The starting design is an antibody Fv, made of heavy chain (HC) and light chain (LC) variable domains, modelled against coenzyme PQQ synthesis protein D (PqqD) from Spirochaetota.

Target sequence: MIKLHSGLGLSEIDGETVILDSRSGRYYALNGTGSRMLALVLEKGSVAAMLEAMSAEYDVPEDVLAKDWDTLRKELSSRNLLESGA

Starting design: VH: QVQLQQSGPELVKPGVSVKISCKASGYTFADYLLYWVKQRPGQGLEWIGWILASFGLIKYNEKFKGKATLTADTSSSTASMQLSSLTSEDSAVYFCARSRNLSLDYWGQGTSVTVSS VL: DIVLTQSPASLAVSLGQRATISCRASESVYYGGYNRLNWYQQKPGQPPKLLIYRASTLQSGIPARFSGSGSRTDFTLTINPVEADDVATYYCQQRTFEEATFGSGTKLEIK

Numbering runs sequentially along each chain rather than following an antibody scheme. Every structure and binding outcome here comes from computation, not experiment.

The Fv sits across the target's strands and adjoining loops. Target Tyr27 is central, surrounded by HC Leu33, Leu52, Ser99 and Leu102. Beside it, HC Asp31 forms a salt bridge with target Arg26, while CDR-H3 hydrogen-bonds to the loop carrying target Ser22 and Ser24. CDR-L3 covers a largely nonpolar patch around target Ile13, Val18 and Leu20.

## Round 1: HC position 33

HC Leu33Val brings a large predicted loss. The leucine, in CDR-H1, rests against target Tyr27, and with valine the complex cannot be modelled reliably. A shorter side chain may fail to reach the ring.

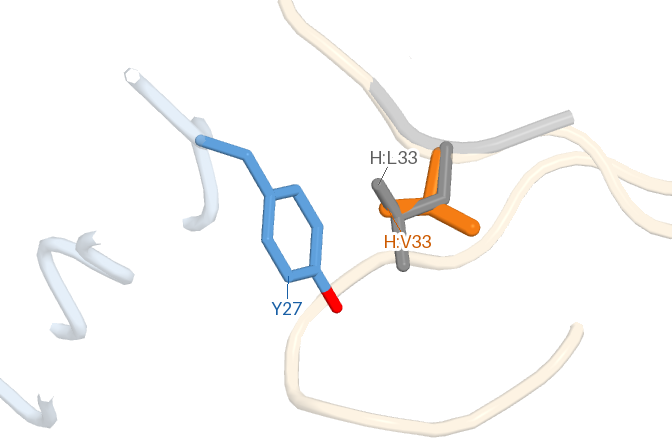
HC Leu33Val overlaid on the earlier pose near target Tyr27, with the old side chain gray, the new one orange and the target blue. Each close-up shows one of several predicted models, with close polar atoms joined by dashes; the description keeps to bonds found in a majority of the models.

## Round 2: LC position 98

For LC Glu98Arg, the predicted effect is strongly negative. This CDR-L3 glutamate lies against target Ile13, while the arginine variant finds no convincing placement. Added length or reversed charge could be responsible, though no salt bridge was there to break.

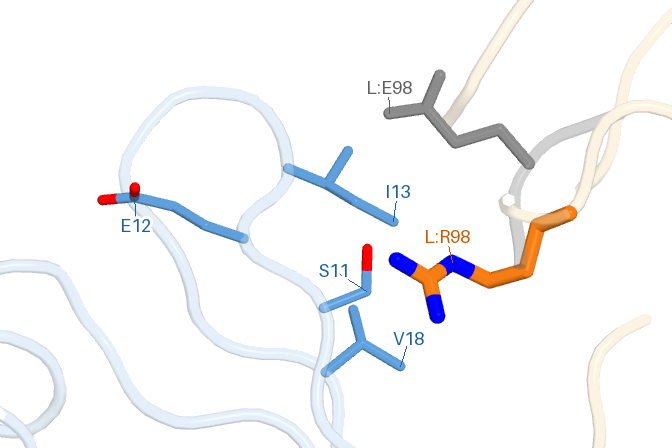
LC Glu98Arg overlaid on the earlier pose beside target Ser11, Glu12, Ile13 and Val18.

## Round 3: HC position 55

Swapping HC Phe55Leu produces a large predicted loss. In CDR-H2, the phenylalanine spreads over target Glu16, Ala29, Leu30 and Asn31. Leucine keeps the nonpolar character but leaves the binding mode uncertain, so there are no new contacts to explain the drop.

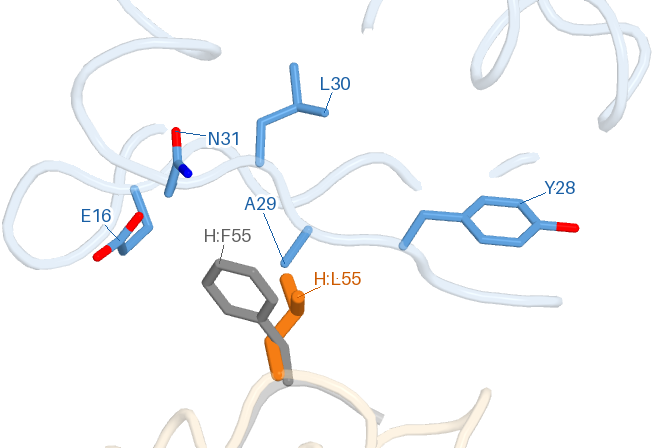
HC Phe55Leu overlaid on the earlier pose near target Glu16, Ala29, Leu30 and Asn31.

## Round 4: HC position 101

HC Asn101Asp gives a predicted gain. The CDR-H3 asparagine touched target Ser22 and hydrogen-bonded to its backbone. Aspartate still touches and bonds to Ser22, and adds a backbone-to-backbone hydrogen bond with target Gly25.

Elsewhere, HC Tyr32 now hydrogen-bonds to target Arg26, and LC Phe97 reaches target Tyr27. A carboxylate is a good hydrogen-bond acceptor and may help seat the loop more snugly. This becomes the best design so far.

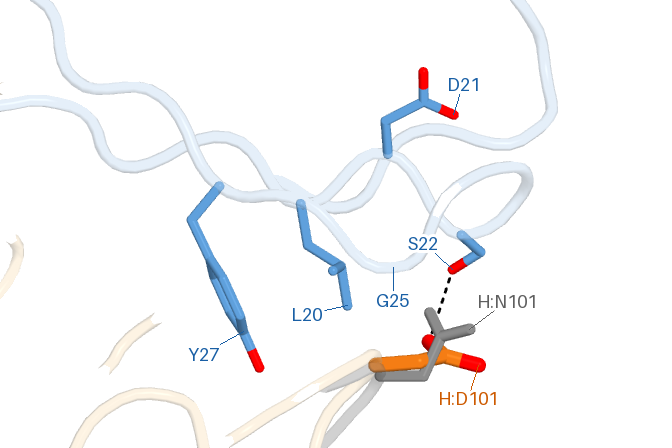
HC Asn101Asp with target Leu20, Asp21, Ser22, Gly25 and Tyr27.

## Round 5: HC position 33

With HC Leu33Phe, the predicted loss is large. Leucine's contact with target Tyr27 gives way to a complex with no dependable arrangement. Aromatic rings often pair well, but both a smaller and a larger side chain have now fared poorly, suggesting that shape matters here.

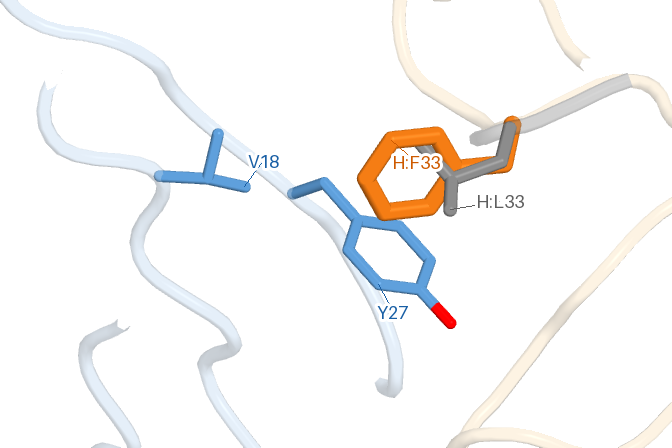
HC Leu33Phe overlaid on the earlier pose near target Val18 and Tyr27.

## Round 6: LC positions 32 and 97

LC Gly32Leu and LC Phe97Met come together, and their predicted effect is positive. In CDR-L1, the glycine had no consistent target contact, whereas leucine reaches target Gly9. In CDR-L3, methionine keeps the phenylalanine's contacts with target Ser11, Val18 and Tyr27, gives up Gly9, Leu10 and Leu20, and adds Ile13.

Flexible methionine may mould to the nonpolar patch while leucine covers its edge, but neither can be credited separately. Both are carried forward.

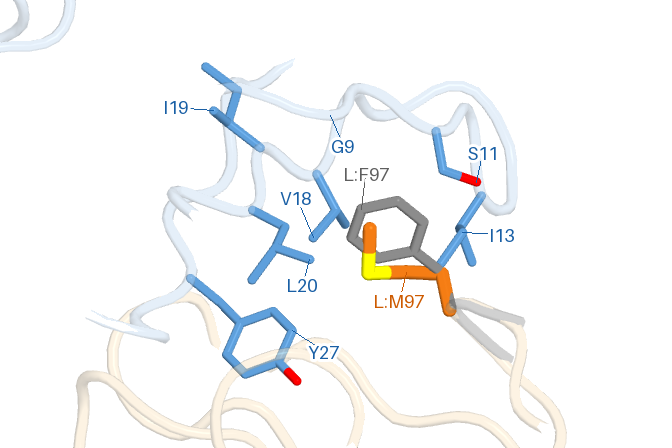
LC Phe97Met with target Gly9, Ser11, Ile13, Val18, Leu20 and Tyr27.

## Round 7: HC position 33

The predicted effect of HC Leu33Trp is sharply negative. Where leucine met only target Tyr27, tryptophan also reaches Ile13 and Val18. Meanwhile, LC Met97 loses target Ile13 and Tyr27, and LC Tyr31 loses a hydrogen bond to target Ser11. The bulky ring seems to gain its contacts at the light chain's expense.

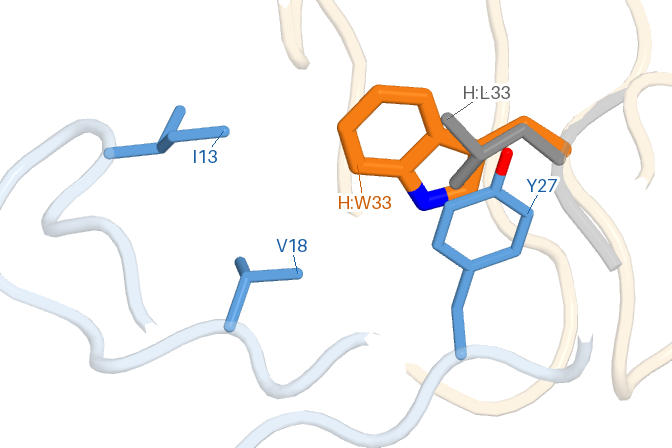
HC Leu33Trp with target Ile13, Val18 and Tyr27.

## Round 8: HC position 101 and LC position 54

Pairing HC Asp101Thr with LC Arg54Gln yields a predicted loss. Threonine lacks aspartate's hydrogen bonds to target Ser22 and Gly25, and only grazes that region. The CDR-L2 arginine brushed target Ser22, while glutamine makes no lasting contact. The missing bonds are a plausible cause, though either swap could contribute.

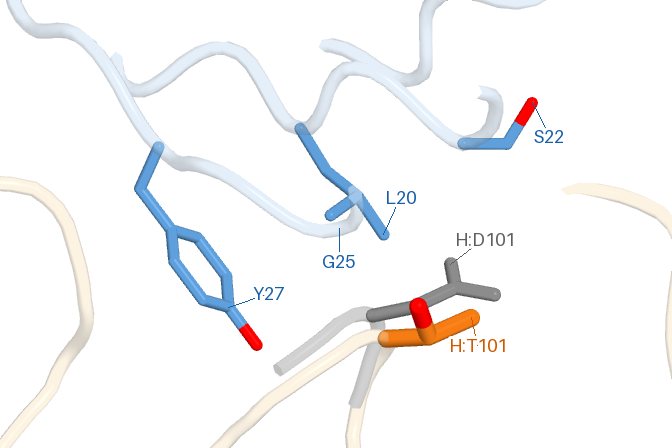
HC Asp101Thr with target Leu20, Ser22, Gly25 and Tyr27.

## Round 9: HC position 32

HC Tyr32Asn leads to a large predicted loss. This CDR-H1 tyrosine lies over target Gly25 and Arg26, and with asparagine the model settles on no trustworthy complex. A small amide probably cannot replace the ring's broad, flat surface.

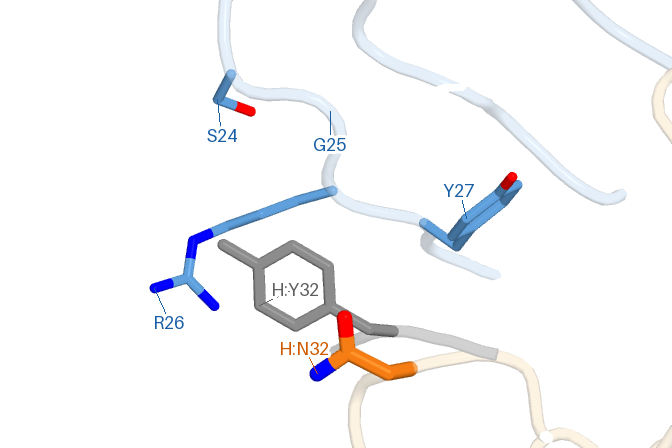
HC Tyr32Asn with target Ser24, Gly25, Arg26 and Tyr27.

## Round 10: HC position 32

For HC Tyr32Gln, the predicted effect is heavily negative. Glutamine reaches farther than asparagine, yet the Fv's placement is again unresolved. Hydrogen-bonding ability alone appears insufficient to replace tyrosine against target Gly25 and Arg26.

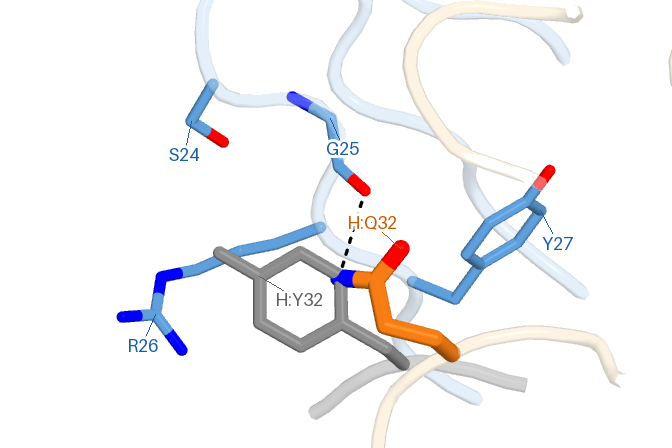
HC Tyr32Gln with target Ser24, Gly25, Arg26 and Tyr27.

## Round 11: HC position 101 and LC position 98

Combining HC Asp101Thr with LC Glu98Ser causes a large predicted loss. Threonine again forfeits the bonds to target Ser22 and Gly25, and serine only skims target Ile13, where glutamate sat firmly. The steeper drop than in round 8 hints that the glutamate matters, but neither swap is tested alone.

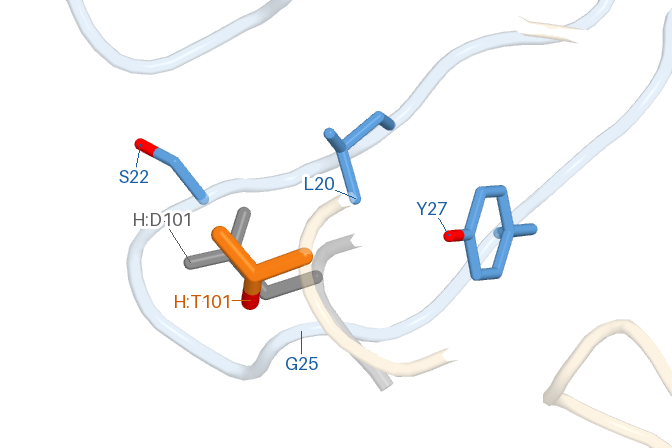
HC Asp101Thr beside target Leu20, Ser22, Gly25 and Tyr27.

## Round 12: HC position 31

From HC Asp31Glu comes a predicted gain. Like aspartate, this CDR-H1 glutamate lies against target Arg26, forms a salt bridge with it and bonds backbone to backbone with target Tyr27. The new contact is elsewhere: a salt bridge between HC Lys59 and target Asp14.

The longer side chain may let the Fv settle differently while keeping the charge pairing, although its own contacts do not explain the gain. The swap joins the best design so far.

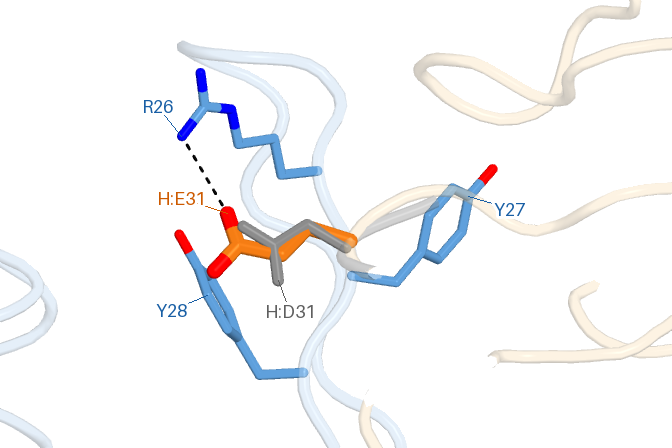
HC Asp31Glu with target Arg26, Tyr27 and Tyr28.

## Round 13: HC position 100

HC Arg100Ser leaves predicted binding about level. The CDR-H3 arginine touched target Gly25 and hydrogen-bonded to the backbone of target Ser24, whereas serine makes only glancing contact. HC Tyr32 picks up a bond to that same backbone, which may compensate. Arginine stays.

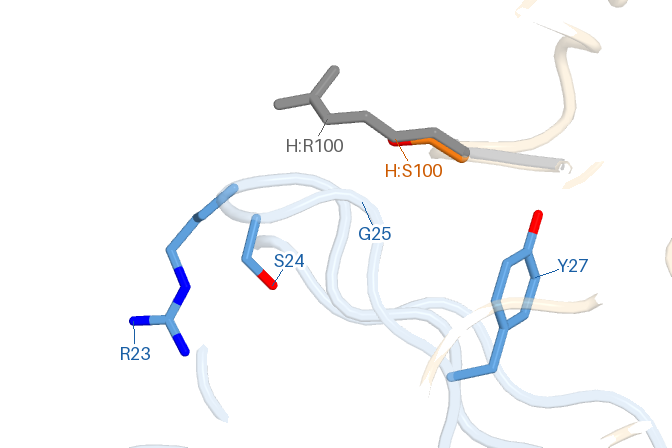
HC Arg100Ser with target Arg23, Ser24, Gly25 and Tyr27.

## Round 14: LC position 31

The predicted effect of LC Tyr31Ala is negative. Alanine cannot make the CDR-L1 tyrosine's hydrogen bond to target Ser11 and loses steady contact altogether. LC Met97 trades target Ile13 for Leu10, and the HC Lys59 salt bridge disappears. The tyrosine may help hold the light chain in position.

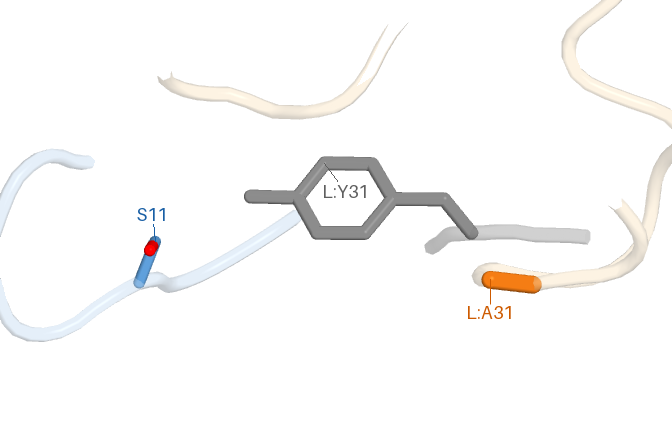
LC Tyr31Ala with target Ser11.

## Round 15: HC position 100 and LC position 95

Together, HC Arg100Ser and LC Arg95Ser have a roughly neutral predicted effect. HC Ser100 again lacks arginine's bond to target Ser24, and the CDR-L3 swap removes a faint contact with target Tyr27.

HC Leu57 replaces HC Trp50 against target Ile13, LC Arg36 bonds to target Ser22, and the HC Lys59 salt bridge is lost. These shifts may balance out. Neither swap is kept.

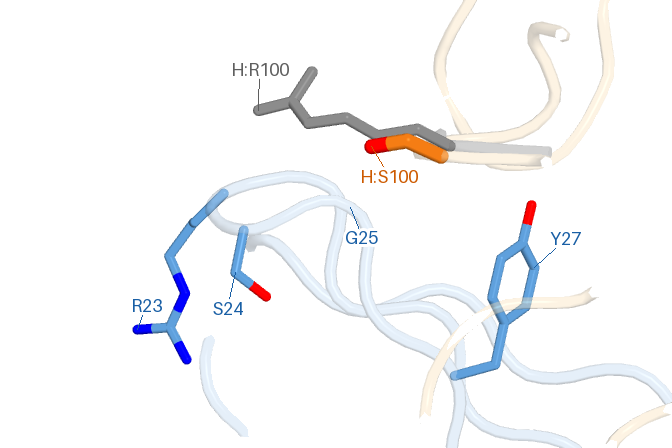
HC Arg100Ser beside target Arg23, Ser24, Gly25 and Tyr27.

## Round 16: HC position 55

With HC Phe55Ser, predicted binding is essentially unchanged. Of the phenylalanine's contacts with target Glu16, Ala29, Leu30 and Asn31, only a light touch on Ala29 survives. HC Glu31 gains target Tyr28, while HC Lys59 loses its salt bridge.

The ring therefore seems dispensable in this design. The contacts do not explain why leucine fared so much worse, though that swap was made in the starting design. Phenylalanine is retained.

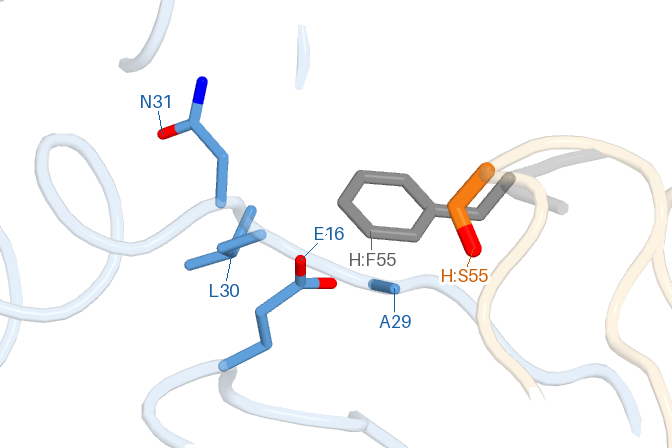
HC Phe55Ser with target Glu16, Ala29, Leu30 and Asn31.

## What this target wants

The best design overall comes from round 12 and carries HC Asp31Glu, HC Asn101Asp, LC Gly32Leu and LC Phe97Met. It shows a large predicted gain over the start, with a confidently modelled interface.

Final design: VH: QVQLQQSGPELVKPGVSVKISCKASGYTFAEYLLYWVKQRPGQGLEWIGWILASFGLIKYNEKFKGKATLTADTSSSTASMQLSSLTSEDSAVYFCARSRDLSLDYWGQGTSVTVSS VL: DIVLTQSPASLAVSLGQRATISCRASESVYYLGYNRLNWYQQKPGQPPKLLIYRASTLQSGIPARFSGSGSRTDFTLTINPVEADDVATYYCQQRTMEEATFGSGTKLEIK

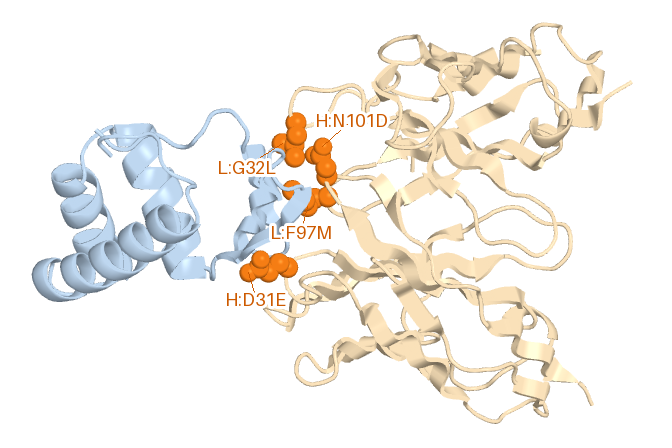
The final complex, with the target pale blue, the binder pale orange and side chains that differ from the start as orange spheres.

The predictions favor a close fit around target Tyr27, with leucine at HC 33 rather than valine or an aromatic. Along target Gly25 and Arg26, they favor tyrosine at HC 32 and glutamate at HC 31. Aspartate at HC 101 suits the target's Ser22 loop.

On the light chain, they favor the nonpolar pairing of Leu32 and Met97, Tyr31 for its hydrogen bond to target Ser11, and Glu98 against target Ile13.

HC Arg100 and LC Arg95 look replaceable by serine, as does HC Phe55, although leucine there fared poorly. The HC Lys59 salt bridge can also go with little predicted cost. The main changes to avoid are resizing HC Leu33, replacing HC Tyr32 with an amide, trimming LC Tyr31 and putting arginine at LC 98.